Substitutions in a nanobody against a DUF4130 domain-containing protein

Target, DUF4130 domain-containing protein (possibly a single domain of it): MIVYLYDGSFEGLLTAIYQAYYQKQKPDQILHQQEFEPSLFCQPFFIETDPVKFQKVYKAIAEKISTNALNNVFYAFLSETQGVGTLIYHYLRLGWQKGGEIDGHLSDQRVMEIQRLVQKVAGERHRMLGLLRFKELKGGLYYASFEPDYNIVALMAPHFTKRLSDQNWIIHDWKRKLAALYNRQEWLVTPLDPPKEVLLEENEGFFQDLWCQYFSSVAISGRINPRLQRQYMPVRYWRHLIEKGPENKKA

Starting nanobody, numbered sequentially along the chain: EVQLLESGGGLVQPGGSLRLSCAASGRTFGIISMAWFRQAPGKERELVSEIFIFGDTKYADSVKGRFTISRDNSKNTLYLQMNSLKPEDTAVYYCNARVENGDDVYDYWGQGTLVTVSS

The two are predicted to dock like this:
């Protein structure tokens, strides 16, 4: 049994899918490296994330299948469901065959499972948009924390850039230690450990340090900020996909 | 069940240009690569150029810099732009498509188009 392993990123997953078409033997599974348990009957191959290969697959999904299929793949990935890399791989294999009509094949198990995961992710996002509680910290920063089942913090950010467009805010997924930040102009996503309660309530310095790390408008070096942003933010295709995507699909 | 039809072959002088076309029809979804092969008299069929599902291209050393493969997805058509043609390029040119169906990969071939380069 041939297994491709990726680093857990969306970019790594699409890189692994790229490699499946350039090898003589196709993988039986594409798994997050943390999902894999070694076996004498499994031959694992770790696929190093490659931005160029990622971009080629990303564009091919949009052009040869549809932007809807690309959004569905991304939402399914954000579900973080066990074995989702393999499911996405098989969904895309069907997608090359069906083109833009793939999501109309509702009796196909691969399409049904992708749709089920998309609905779960989208549903949690929708509920959390109404349930999320912000508290105002000193200096006019709005802070909300939560522990969602799915990786939805980035999907929520565009809503609050509109609703709270004139506020600085943080939305913090404590389960994943991942936050969306907004500085009244743009937003980004970054790893962030849950702060101690004392630091959160009293520490304007905490917020200032965070802004310095990820935005170039403060006195700390801009070289650190751009490099950290590249490392911790989705690539431009991620952000574009989130911001342009699904308003028409959710009507 | 992919059908491939080549066109654009003909007689041309050395240094000239031709553009080959290959129209794909039938169940053209599932194509994971398309390619041009050629076969000169008395020789084995050889790969000229290939374009893969994600847009990468591959060229035989003998044609690099002179030939350009491209695909028009809206017309479901493969092209080979051949520039700076040499007598050595004289051959029957075949269109090929590799199609994934389930776990199997199938090759489909056109009937070929003749390119003659002569002074």
């Amino acid at each position: 049994m041939i297994v491709y392993l990726y680093d857990g990123s969306f970019e790594g997953l699409l890189t692994a899918i790229y490699q499946a078409y350039y090898q003589k033997q196709k993988p039986d599974q594409i798994l997050h490296q943390q999902e894999f348990e070694p076996s004498l009957f499994c031959q694992p191959f770790f696929i190093e994330t490659d931005p160029v290969k990622f971009q080629k697959v990303y564009k091919a999904i949009a052009e040869k299948i549809s932007t809807n299929a690309l959004n569905n793949v991304f939402y399914a990935f954000l579900s973080e469901t066990q074995g989702v890399g393999t499911l996405i791989y098989h969904y895309l294999r069907l997608g090359w065959q069906k083109g833009g009509e793939i999501d109309g094949h509702l009796s196909d198990q691969r399409v049904m499972e992708i749709q089920r995961l998309v609905q779960k992710v989208a549903g949690e996002r929708h509920r959390m948009l109404g349930l999320l509680r912000f508290k105002e910290l000193k200096g006019g920063l709005y802070y909300a924390s939560f522990e969602p089942d799915y990786n939805i913090v980035a999907l929520m950010a565009p809503h609050f850039t509109k609703r709270l467009s004139d506020q600085n805010w943080i939305i913090h997924d404590w389960k994943r230690k991942l936050a969306a930040l907004y500085n009244r102009q743009e937003w980004l996503v970054t790893p962030l450990d849950p702060p101690k309660e004392v630091l959160l309530e009293e520490n304007e310095g905490f917020f200032q340090d965070l802004w310095c790390q990820y935005f170039s408008s403060v006195a700390i070096s801009g070289r650190i900020n751009p490099r950290l942003q590249r490392q911790y933010m989705p690539v431009r295709y991620w952000r574009h996909l989130i911001e342009k995507g699904p308003e028409n699909k959710k009507a | 069940e992919v059908q491939l039809l080549e066109s654009g072959g003909g007689l041309v002088q050395p240094g000239g240009s031709l553009r080959l076309s290959c129209a794909a029809s039938g169940r053209t979804f599932g194509i994971i690569s398309m390619a041009w092969f050629r076969q000169a008299p008395g020789k084995e069929r050889e790969l000229v150029s290939e374009i893969f599902i994600f847009g990468d291209t591959k060229y035989a050393d003998s044609v690099k810099g002179r030939f350009t493969i491209s695909r028009d997805n809206s017309k479901n058509t493969l092209y080979l732009q051949m520039n700076s043609l040499k007598p050595e390029d004289t051959a029957v040119y075949y269109c090929n498509a590799r199609v994934e169906n389930g776990d199997d990969v199938y090759d489909y071939w056109g009937q070929g188009t003749l390119v003659t380069v002569s002074s």

All structures and all effects on binding described here are computed predictions rather than measurements.

Round 1. The D56N mutant is predicted to bind the target far less avidly than the parent sequence, here the starting nanobody. Binder D56, in CDR2, hydrogen-bonds to target Y18 and Y22, lies against target Y18 and K56, and forms a salt bridge with that lysine. Asparagine has nearly the same shape but no charge, and the variant cannot be placed reliably on the target. This suggests that the carboxylate matters, as both a charge partner and a strong hydrogen-bond acceptor. D56 stays.

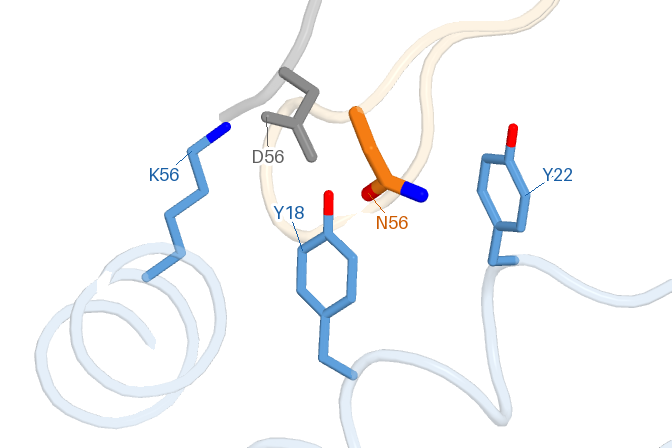
D56N beside target Y18, Y22 and K56, with the old side chain in gray, the new one in orange and target residues in blue. Dashes in these pictures mark polar contacts in a single prediction; the description keeps to bonds found in a majority of the models.

Round 2. Once F54E is made, the binder is expected to grip the target much more loosely than the parent sequence does. The ring of binder F54, in CDR2, nestles among target Y18, Y21, K56, V57, A60 and W96, a largely aromatic and aliphatic pocket. No trustworthy complex emerges with glutamate. A likely reason is that it gives up the ring's nonpolar surface and brings a charge that is costly to bury.

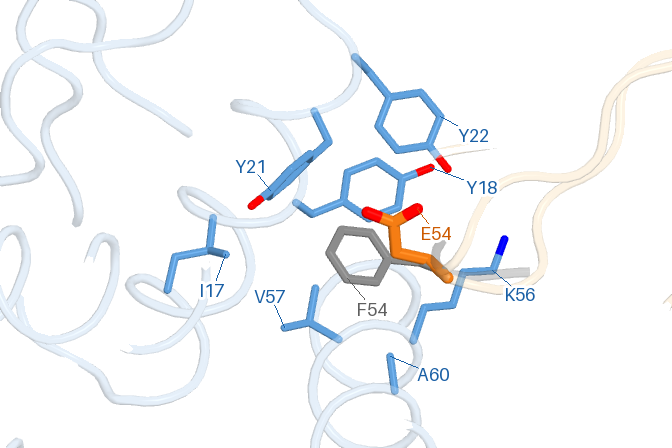
F54E, laid onto the parent's pose, among target I17, Y18, Y21, Y22, K56, V57 and A60.

Round 3. G30E renders the binder less sticky toward the target in the prediction. Binder G30, in CDR1, makes a backbone-to-backbone hydrogen bond with target W96, whereas the variant's position on the target is uncertain. Glycine may allow a close approach or a loop conformation that glutamate hinders. The parent sequence is unchanged.

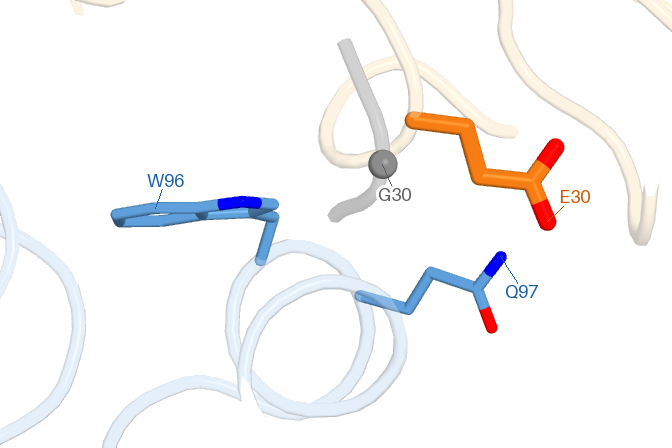
G30E near target W96 and Q97.

Round 4. For the binder in complex with the target, G55E is predicted to be an affinity-enhancing change. Neither glycine nor glutamate at this CDR2 position touches the target consistently, so the contacts do not explain the gain. An added negative charge might suit the lysine-rich helix that includes target K56 and K64, but that is conjecture. E55 is carried into the parent sequence.

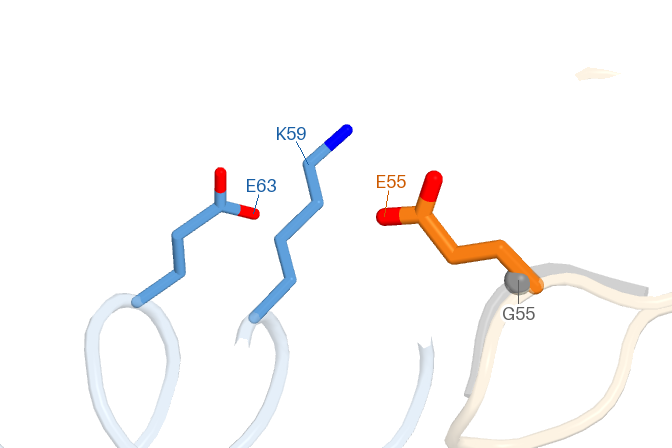
G55E with target K59 and E63.

Round 5. For the G30R+F52D+F54A+D103E variant, the computed binding affinity declines steeply. In the parent, binder G30 bonds to the backbone of target W96, and binder F52 rests on target Y22. Binder F54 fills its pocket, now also touching target Y22, while binder D103 in CDR3 pairs with target R93. The variant has no dependable binding pose. Removing both CDR2 rings plausibly strips away much nonpolar contact, though no single substitution can be blamed.

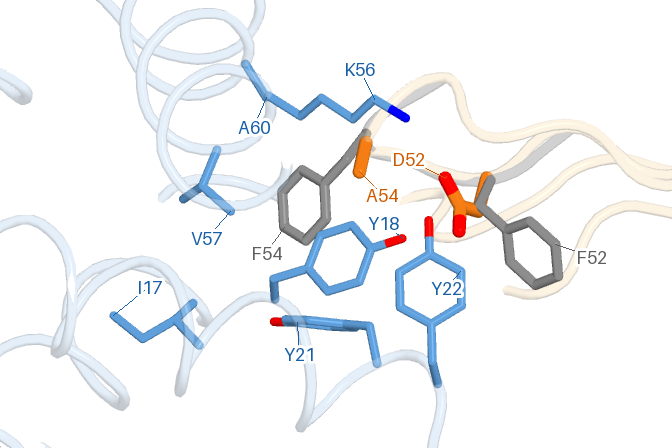
F54A and F52D, laid onto the parent's pose, with target I17, Y18, Y21, Y22, K56, V57 and A60.

Round 6. The F29I+G30Y+F52H+E100S mutant should, by prediction, bind far less avidly than the parent sequence. Binder F29 in CDR1 lies along target Q97, K98 and G99, and binder G30 and F52 meet target W96 and Y22, respectively. Binder E100 in CDR3 hydrogen-bonds to target Y21 and forms salt bridges with target K26 and R93. The variant fails to settle into a credible complex. Serine cannot supply those ion pairs, and tyrosine may crowd the close backbone approach at position 30, but the effects cannot be separated.

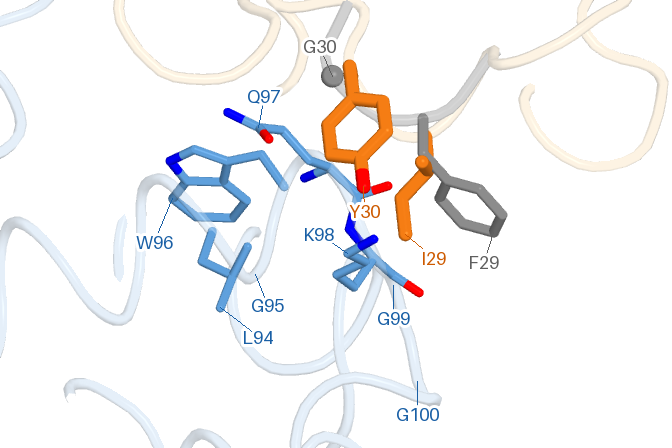
F29I and G30Y, laid onto the parent's pose, beside the target stretch from L94 to G100.

Round 7. Once D56A is made, the binder is expected to hold the target more loosely than the parent sequence does. Alanine still touches target Y18 and Y22, but loses the hydrogen bonds to them and the salt bridge to target K56. Binder D103 also lets go of target R93. Elsewhere, binder F52 gains contact with target Y21, binder F54 reaches target I17, and binder K58 hydrogen-bonds to the backbone of target Y22. These additions apparently do not make up for the lost polar interactions.

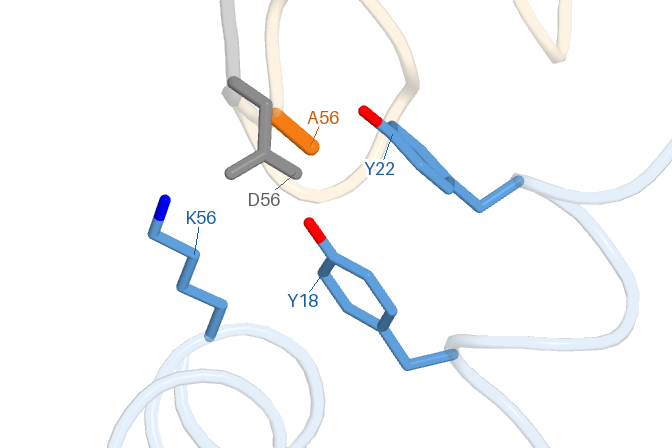
D56A with target Y18, Y22 and K56.

Round 8. D56S makes the modelled binder much less sticky toward the target. Serine keeps a hydrogen bond and contact with target Y18 but no longer engages target Y22 or K56, while binder F54 again reaches target I17. Asparagine, alanine and serine all fall short of aspartate, which points to a preference for the carboxylate that a neutral polar group cannot satisfy. The contacts leave it unclear why alanine suffers least. D56 is retained.

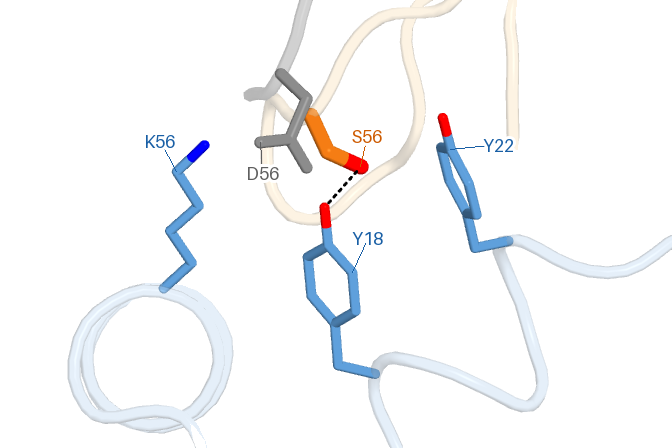
D56S with target Y18, Y22 and K56.

Round 9. In complex with the target, F52L+F54I+D56H+N101D is predicted to be a strongly affinity-reducing change. It replaces the binder's ring on target Y22, its pocket-filling ring and the carboxylate paired with target K56. It also alters binder N101 in CDR3, which only grazes target Q97. No reliable pose results. The outcome agrees with the earlier sensitivity of positions 54 and 56, without showing what isoleucine or histidine would do alone.

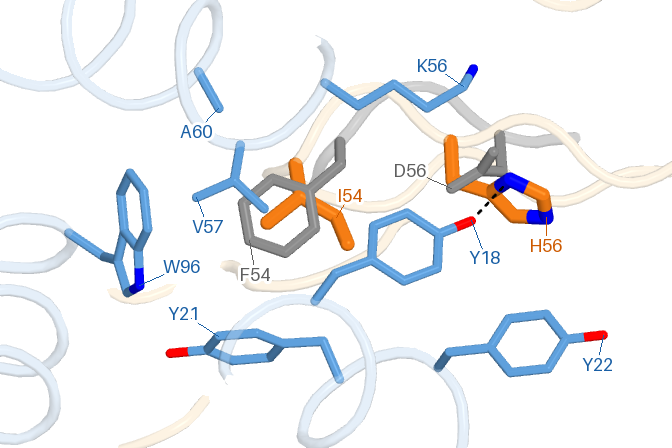
F54I and D56H with target Y18, Y21, Y22, K56, V57, A60 and W96.

Round 10. For the D103E variant, the predicted binding affinity holds about steady. Both aspartate and glutamate form a salt bridge with target R93, so the long, flexible arginine seems able to accommodate the extra methylene. With no clear gain, the parent sequence keeps D103.

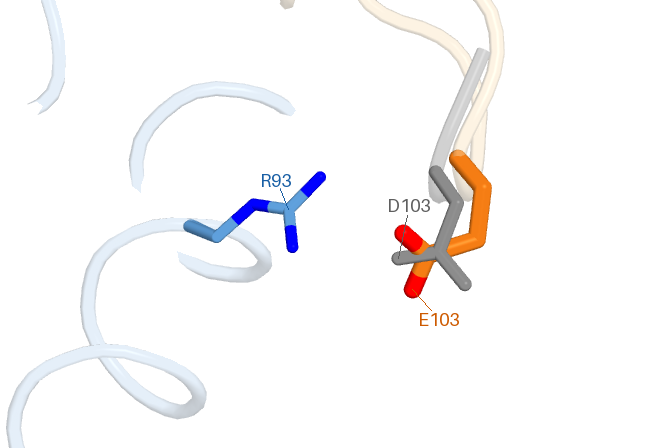
D103E with target R93.

Round 11. The M34T+F52G+I53F+D107N mutant is expected to bind more avidly than the parent sequence. Binder position 34 in CDR1 and position 107 in CDR3 make no lasting target contact before or after. Binder G52 only brushes target Y22, where F52 used to rest. Binder F53 keeps the contacts of I53 with target K64 and W96, adds contact with target Y21, and hydrogen-bonds through its backbone to target Y22. The backbones of binder I31 and F54 gain hydrogen bonds to target Y21 and Y22, respectively, and binder I32 now leans on target Y22.

In exchange, binder F29 leaves target K98, binder G30 loses its bond to target W96, and binder D56 loses its salt bridge to target K56, so these contacts are dispensable in this arrangement. Removing the ring at 52 may let the binder backbone close in on the tyrosines while the ring at 53 extends the aromatic contact, but none of the substitutions is tested alone. All four enter the parent sequence.

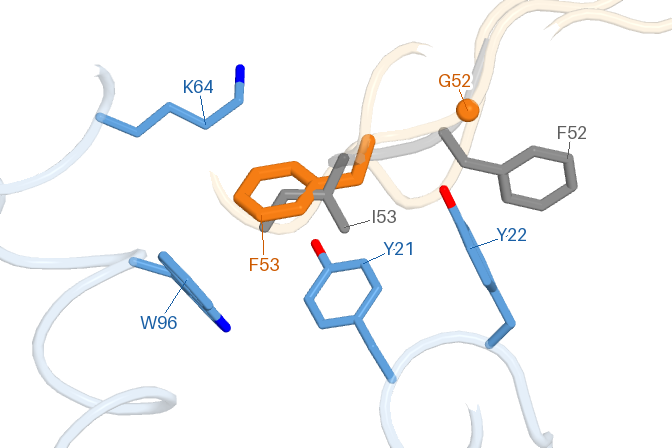
I53F and F52G with target Y21, Y22, K64 and W96.

Round 12. Once F29L+I31P+F54L+E55D is made, the computed grip on the target is far looser than that of the parent sequence. In this parent, binder F29 touches target Q97, the backbone of binder I31 bonds to target Y21, binder F54 occupies the pocket, and binder E55 now pairs with target K64. The variant's placement is unreliable. Proline lacks a backbone NH and constrains the loop, leucine offers less surface than phenylalanine, and aspartate has a shorter reach than glutamate. Any of these could contribute.

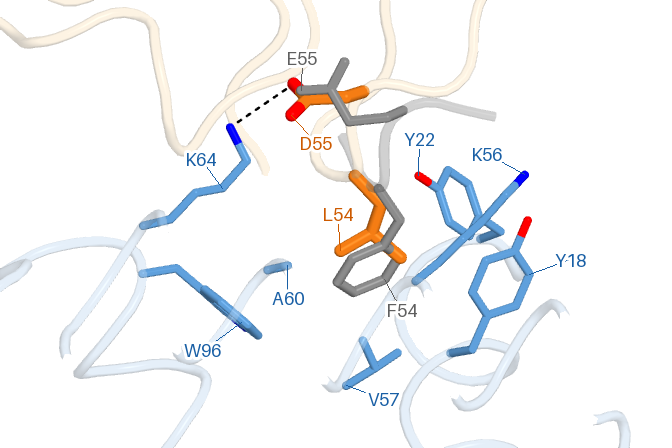
F54L and E55D with target Y18, Y22, K56, V57, A60, K64 and W96.

Round 13. F29I+G52S+F53L+D56P is predicted to render the binder much less sticky toward the target. The pose shifts, with binder I29 meeting target R93 instead of Q97 and the backbone of binder S52 bonding to target K64. Binder L53 keeps target Y21 and W96 but loses target K64 and the backbone bond to target Y22. Binder P56 makes no stable contact, whereas D56 engaged target Y22 and K56. The backbone bonds from binder I31 and F54 to the tyrosines also disappear.

Binder E55 now pairs with target K56, binder N73 touches target Q97, and binder framework R71 is no longer near the like charge of target K64. These gains evidently do not compensate, perhaps because the hydrogen-bond network around the tyrosines is worth more. The parent sequence stands.

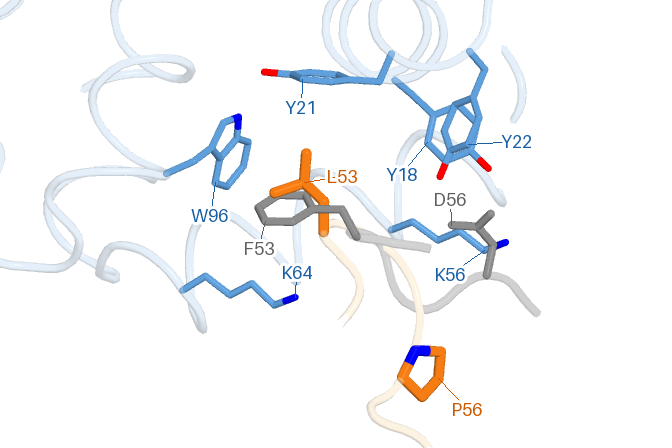
F53L and D56P with target Y18, Y21, Y22, K56, K64 and W96.

Round 14. For the bound complex, I31L is modelled as an affinity-enhancing change. This CDR1 position hydrogen-bonds through its backbone to target Y21 both before and after, so the contacts give no explanation. Leucine lacks the beta branch of isoleucine and may let the loop sit more comfortably. L31 is carried forward.

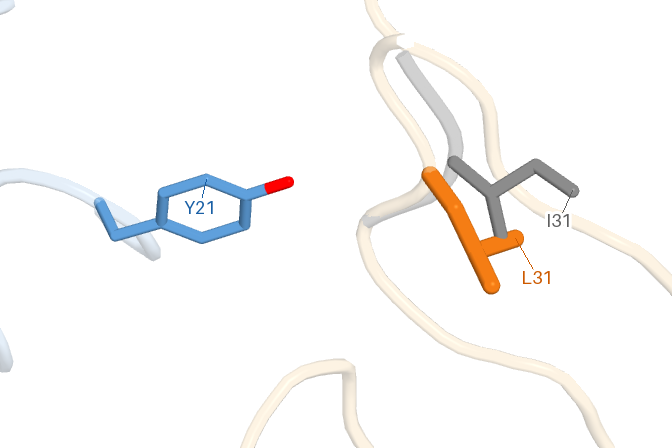
I31L with target Y21.

The best design overall is the round 14 variant, I31L+M34T+F52G+I53F+G55E+D107N relative to the start. Its interface is predicted with confidence, and it is expected to bind far better than the starting nanobody.

Final sequence: EVQLLESGGGLVQPGGSLRLSCAASGRTFGLISTAWFRQAPGKERELVSEIGFFEDTKYADSVKGRFTISRDNSKNTLYLQMNSLKPEDTAVYYCNARVENGDDVYNYWGQGTLVTVSS

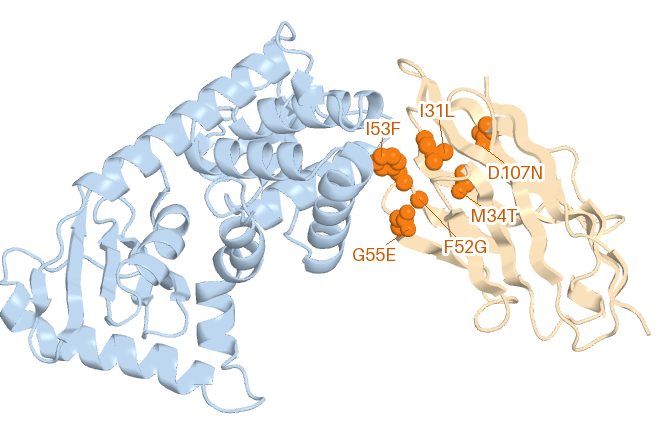
The whole final complex, with the target in pale blue, the binder in pale orange and the side chains that differ from the start as orange spheres.

The predictions favor a binder whose CDR2 presents aromatic rings to the target's helical face. Binder F54 fills the pocket of target Y18, Y21, Y22, K56, V57, A60 and W96, and binder F53 lies against target Y21, K64 and W96. Backbone hydrogen bonds run from binder positions 53 and 54 to target Y22 and from binder L31 to target Y21. Glycine at 52 accompanies this arrangement, with binder I32 resting on target Y22 and binder F29 on target Q97.

Around that core, the predictions favor acidic side chains. Binder D56 hydrogen-bonds to target Y18 and Y22, binder E100 pairs with target K26, and glutamate is preferred over glycine at 55. Either acid serves at 103, although its bridge to target R93 is not a feature of the final interface. Binder R71 remains near target K64, a possible repulsion that no substitution tests.

The predictions disfavor neutral replacements for binder D56, glutamate at 54 and glutamate at 30. Smaller nonpolar residues at 54, other replacements for G30, and proline at 31 or 56 also appear only in variants predicted to bind much more weakly, though always alongside other substitutions.